Designing a nanobody against an Agrobacterium DUF3768 protein

A phenylalanine on a strand, near loops rich in aspartate, marks this site on a DUF3768 domain-containing protein from the Agrobacterium tumefaciens complex. The binder is a nanobody, numbered sequentially rather than by an antibody scheme. All structures and outcomes here are computed, and none has been measured.

Target: MGCAFKQNISGNAAGRAAAIREKNDAFRKSLSSGRVVLTPGVTNLNADHQRAVISGMKDFDDFSTDNDPYGEHDFGAVTVEDAVFFWKIDYYDLDLQFGSSDPADDDVTCRVLTIMRADEY

Starting binder: EVQLVESGGGLVQAGESLRLSCAASGSLRFIIESGWYRQPPGKQREGVAAIRISGKTEYAESVKGRFAISKANAKNTVYLQMNSLRPEDTAVYYCKVKKPYLEYWGQGTQVTVSS

This is the structural model for those sequences.
């Protein structure tokens, strides 16, 4: 009982969420430490609106149990001209086939940030 | 936190129609899908219809062509139009709303279809 659970589920869950959150926040604000995907609902916007969506995403801080129950800062929304856009960070393995085995470890994780209209989600 | 209140249930005869309503209140910003589930007497809860934020709809095979889900975004309300009702549609009908990581349920409304 104790040995197997001690290895994997001790108090590190909160520390893991915080580590993941730091990486997600850094990626969301810099756009430089992962892959960024814009859906057609975003790419079809004029340049001013695209910039407003991206700026709103970078400034987003309205995390709560409704969109962020695990504290990872991996999902949010931006409203521009009464249209709602979602952004989401997903954690893949380096081959983009399955989920990452450890989202806190950049050596095994490819972060993908998708920015989309809410109705493209 | 989302609160869901269903209404429109009742007793009807086979072949008649009912329209269920689900009024949502609270924090509505991140809703990605709304739907209807039902629990027939003595059976497990089962999916009936769903509508995505895009407007795309899905239905259980047993209700296709008879039931229609819709939403009125200005009223934060989701509807289930149930036509050509049959006794096997008798159930408690539950509204469900999904956010990316959470789901919320109403308390249910009874629909009883007599032969």
């Amino acid at each position: 009982m104790g040995c197997a659970f001690k290895q994997n589920i001790s108090g590190n869950a909160a520390g893991r969420a915080a580590a993941i959150r730091e990486k997600n926040d850094a990626f969301r604000k810099s756009l430089s430490s992962g892959r960024v995907v814009l859906t057609p609902g975003v790419t079809n916007l004029n340049a001013d609106h695209q910039r407003a969506v991206i700026s709103g995403m970078k400034d987003f801080d309205d995390f709560s149990t409704d969109n962020d129950p695990y504290g990872e800062h991996d999902f949010g929304a931006v409203t521009v001209e009464d249209a709602v856009f979602f952004w989401k960070i997903d954690y893949y393995d380096l081959d983009l086939q399955f989920g990452s085995s450890d989202p806190a470890d950049d050596d095994v994780t490819c972060r993908v940030l998708t920015i989309m209209r809410a109705d493209e989600y | 936190e989302v609160q869901l209140v269903e209404s429109g249930g009742g007793l009807v005869q086979a072949g008649e129609s009912l329209r269920l309503s689900c009024a949502a209140s609270g924090s509505l910003r991140f809703i990605i899908e709304s739907g209807w589930y039902r629990q027939p007497p003595g059976k497990q809860r089962e999916g009936v219809a769903a509508i995505r934020i895009s407007g795309k709809t899905e239905y259980a095979e047993s209700v296709k062509g008879r039931f229609a889900i819709s939403k009125a975004n200005a009223k934060n309300t989701v509807y289930l139009q149930m036509n050509s009702l049959r006794p096997e549609d008798t159930a408690v009908y539950y509204c469900k709303v999904k956010k990316p990581y959470l789901e919320y349920w109403g308390q249910g409304t009874q629909v009883t279809v007599s032969s």

Each design makes substitutions in the working design, the best binder so far, and is compared with it.

1. Q: If you try Y101K in CDR3, what do you anticipate for binding? A: A predicted improvement. Lysine keeps tyrosine's packing against target P69 and Y70 and turns the hydrogen bond to target D74 into a salt bridge. A positive charge probably suits this acidic loop. Binder P100 also gains contact with target Y121. The working design adopts K101.

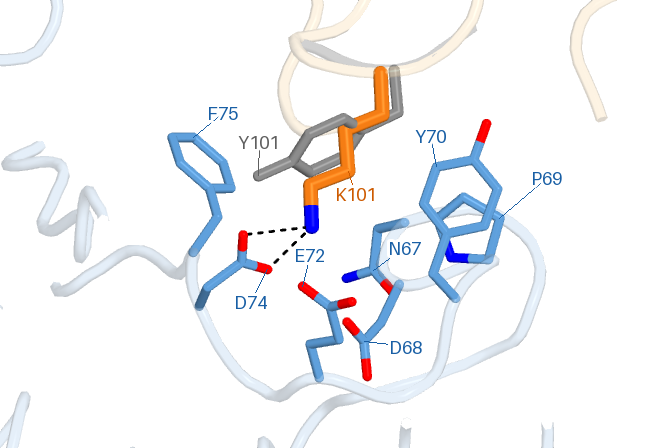
Y101K near target P69, Y70 and D74, with the old side chain gray, the new one orange and target residues blue. Each close-up shows one of several predicted models, with close polar atoms joined by dashes; the description keeps to bonds found in a majority of the models.

2. Q: How would you characterise the outcome of F30I in CDR1 with S54Y in CDR2? A: Predicted binding is greatly impaired, and no reliable complex emerges. Binder F30 lay against target F60, N67 and F75 to A77, while S54 touched target D119. Losing a broad ring or adding bulk at 54 could be responsible. Both are discarded.

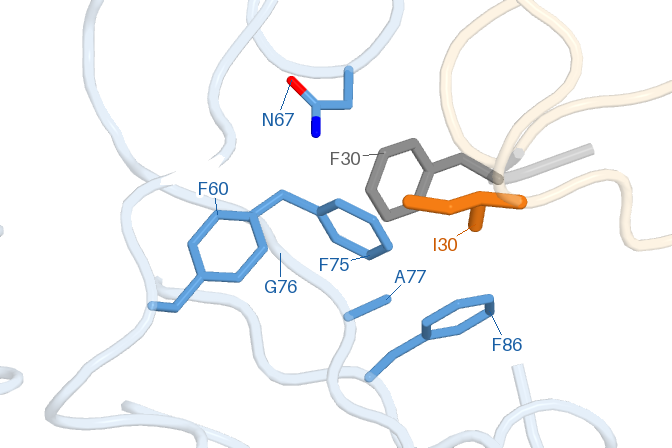
F30I beside target F60, N67, F75 and F86.

3. Q: How does I32P in CDR1 change binding? A: It severely erodes predicted binding, leaving the pose uncertain. Isoleucine packed against target F86 and Y121. Proline probably covers those rings poorly and may distort the backbone, so I32 stays.

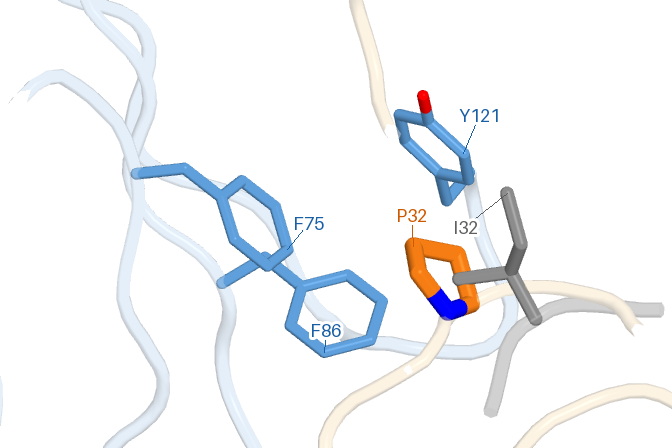
I32P beside target F75, F86 and Y121.

4. Q: If the working design acquires S54N and, in CDR3, P100L, which way does binding move? A: Sharply downward in the prediction, with no dependable pose. Serine touched target D119, and proline rested on target F75 and Y121. Leucine may loosen CDR3, but the pair does not separate the causes. Neither is kept.

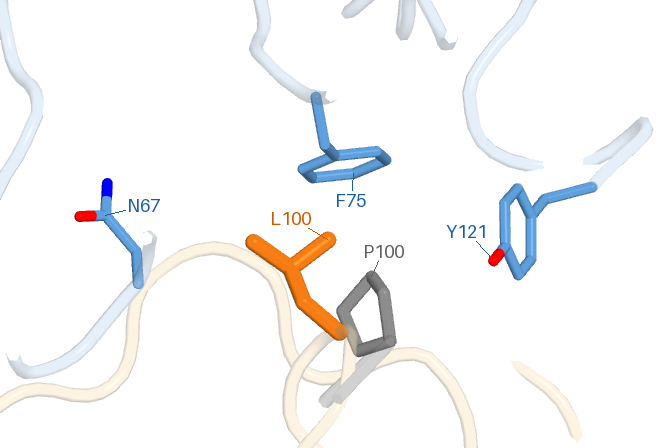
P100L, laid onto the earlier pose, near target N67, F75 and Y121.

5. Q: What would you expect from F30Y with I53L in CDR2? A: A predicted improvement. Tyrosine keeps target N67, F75 and A77, and trades F60 and G76 for D66 and F86. Leucine keeps target A118 and trades F86 for D119. A ring with a hydroxyl plausibly suits a partly aromatic, partly polar patch. Both enter the working design.

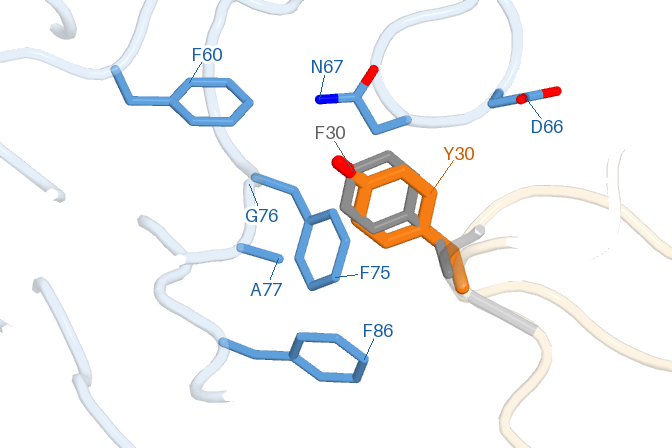
F30Y among target D66, N67, F75, A77 and F86.

6. Q: What is the outcome of R29Y in CDR1 with K99I in CDR3? A: Predicted binding is essentially unchanged. Salt bridges to target D62 and D66 disappear, but binder Y29 packs against target D66, N67 and F75 and hydrogen-bonds to N67, while I99 rests against D66. The new contacts may offset the lost charge pairs. The working design stands.

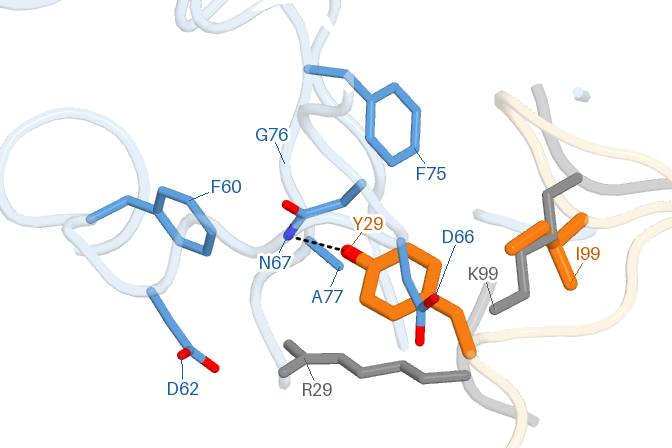
R29Y and K99I near target D62, D66, N67 and F75.

7. Q: What do R29S and Y30F do to binding? A: They erode it in the model. Serine gives up the salt bridge to target D62 and offers no lasting contact in return. Phenylalanine loses target D66 but picks up F60 and G76. Either the short side chain or the missing hydroxyl could matter, and both substitutions are dropped.

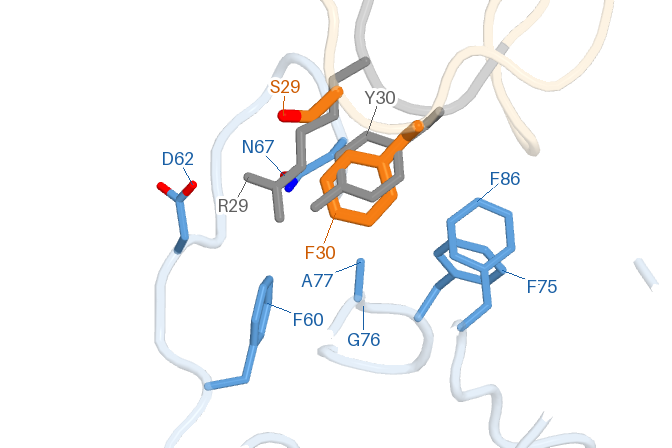
Y30F and R29S near target F60, D62, F75 and A77.

8. Q: With L53I, which direction does binding take? A: It is predicted to stay about flat. Isoleucine holds target A118 and D119, as leucine did, and adds F86. Either hydrophobic side chain seems to fit against this helix, which points to F30Y as the source of the gain in design 5. L53 remains.

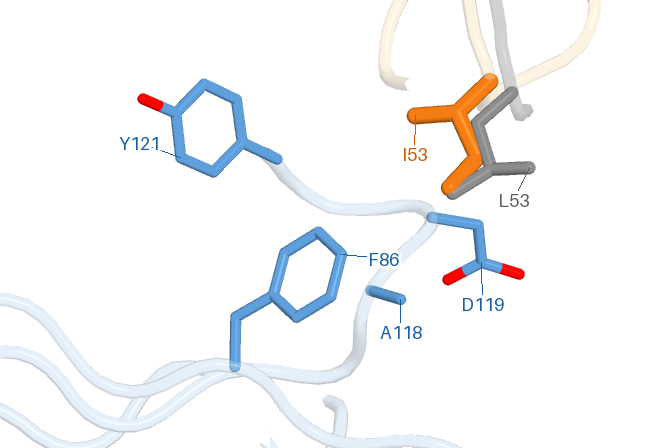
L53I beside target F86, A118 and D119.

9. Q: What do you anticipate from P100M? A: A large predicted decline, with no trustworthy pose. Proline sat against target F75 and Y121. Methionine, like the earlier leucine, is hydrophobic, so proline's compact shape or backbone constraint is probably what counts. P100 stays.

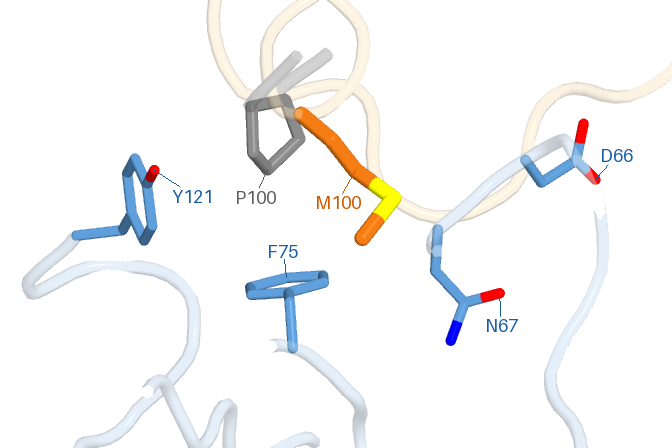
P100M, laid onto the earlier pose, near target F75 and Y121.

10. Q: How would you describe binding after R52K and S54T in CDR2? A: Impaired, according to the prediction. Arginine only grazed target Y121, and lysine makes no persistent contact. Threonine packs against target D119, which serine merely brushed. These small changes do not explain the decline, and neither substitution is kept.

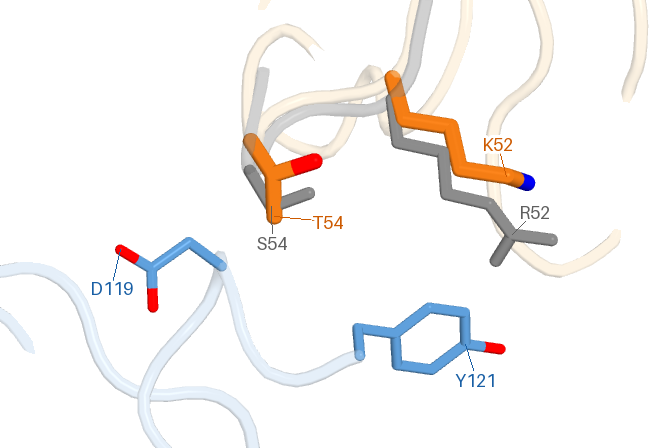
S54T and R52K near target D119 and Y121.

11. Q: How do I32K and L53P affect binding? A: They severely weaken predicted binding, and no clear pose remains. Binder I32 covered target F86 and Y121, and L53 met target A118 and D119. A charge against the rings or a proline in CDR2 could each disrupt this packing. Both are rejected.

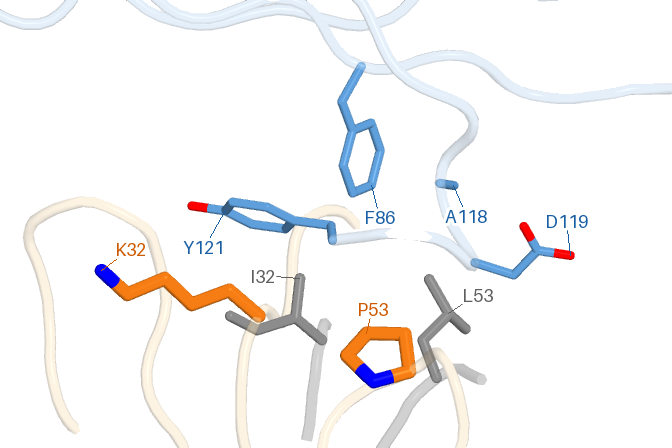
I32K and L53P near target F86, A118, D119 and Y121.

12. Q: Where does binding go with L53N and, in CDR3, L102I? A: Downward, the model suggests. Asparagine keeps target D119 but loses A118, and isoleucine loses leucine's contact with target P69. Both reduce nonpolar packing, so either may contribute. The working design keeps its leucines.

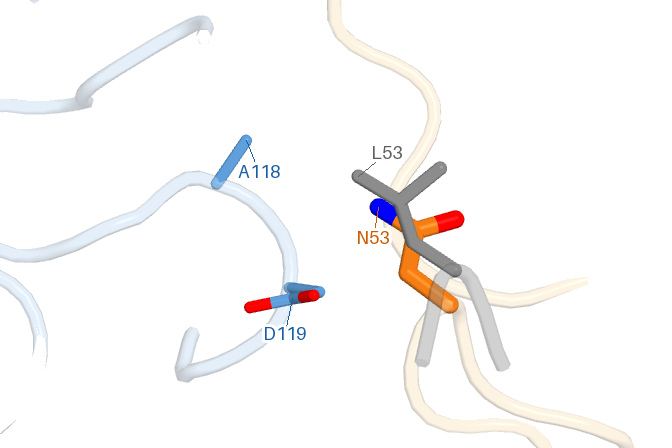
L53N beside target A118 and D119.

13. Q: If you try R29K with Y30K, what outcome would you expect? A: A steep predicted decline, without a credible pose. Arginine paired with target D62, and tyrosine spread across target D66, N67, F75, A77 and F86. Lysine preserves the charge at 29, so losing the ring at 30 is the likelier cause, though it is not isolated. Neither is adopted.

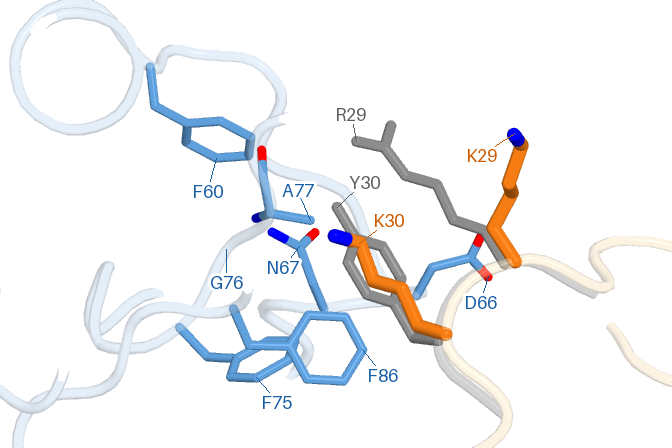
Y30K and R29K, laid onto the earlier pose, near target D66, F75 and F86.

14. Q: How would you characterise binding with R52P and K101M? A: Greatly impaired in the prediction, with the pose unresolved. Binder R52 scarcely reached target Y121, whereas K101 packed against target P69 and Y70 and paired with D74. Methionine can form neither that salt bridge nor tyrosine's earlier hydrogen bond, and proline may deform CDR2. Both are discarded.

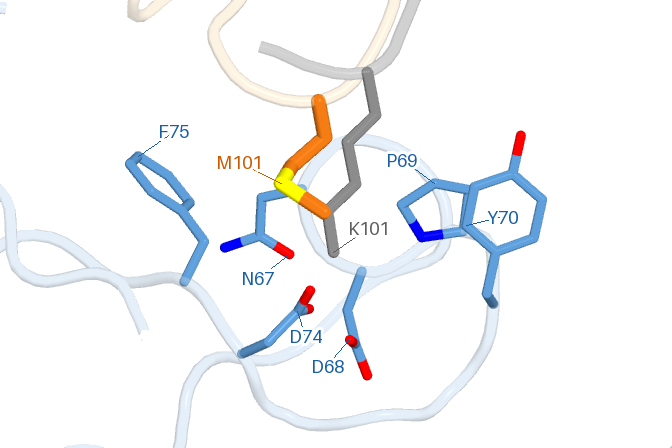
K101M near target P69, Y70 and D74.

15. Q: How do S34T in CDR1 and Y104I in CDR3 change binding? A: They boost predicted binding. Neither position steadily touches the target before or after, so the effect may come through loop shape. Binder R29 gains packing and a backbone hydrogen bond at target A77, and Y30 gains target G76, while CDR3 loses contacts with target Y70 and P69. Both join the working design.

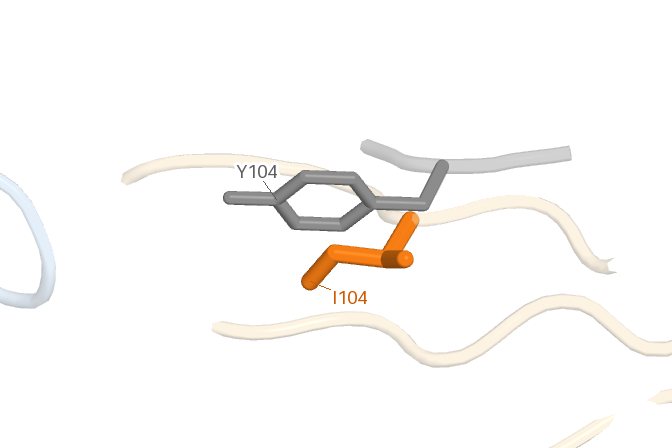
Y104I, with no target residue close enough to be drawn.

16. Q: If the working design acquires L53I and I104Y, which way does binding move? A: Downward, as modelled. Isoleucine keeps target A118 but loses D119, and position 104 still makes no steady contact. Binder R29 loses packing against target A77, and Y30 loses a hydrogen bond to its backbone. Since L53I alone made little difference earlier, I104Y is the likelier cause, acting indirectly. Neither is kept.

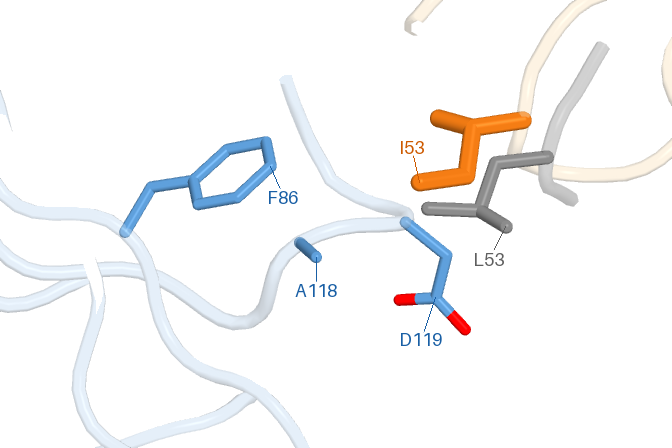
L53I near target F86, A118 and D119.

The best overall is design 15, carrying F30Y, S34T, I53L, Y101K and Y104I. It is predicted to bind far better than the start, with moderate confidence in the modelled interface.

Final binder: EVQLVESGGGLVQAGESLRLSCAASGSLRYIIETGWYRQPPGKQREGVAAIRLSGKTEYAESVKGRFAISKANAKNTVYLQMNSLRPEDTAVYYCKVKKPKLEIWGQGTQVTVSS

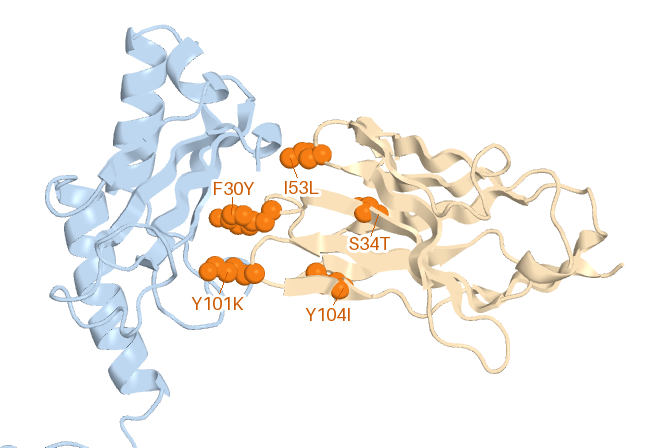
The final complex, with the target pale blue, the binder pale orange and side chains that differ from the start as orange spheres.

What does this target want? The predictions favor a core of three binder residues: an aromatic ring at 30, preferably tyrosine, across target F75 to A77 and F86; isoleucine at 32 against target F86 and Y121; and proline at 100 against target F75 and Y121. Around it, they favor lysine at 101 for target D74 and leucine or isoleucine at 53 for target A118. Binder R29 and K99 pair with target D62 and D66, although tyrosine and isoleucine together can stand in for them. Away from the contacts, they favor I104, tested alongside T34.

The predictions argue against proline at 32 and against replacing P100. On the weaker evidence of paired substitutions, they also discourage losing the ring at 30, placing lysine at 32 or methionine at 101, putting asparagine or proline at 53, and altering R52 or S54.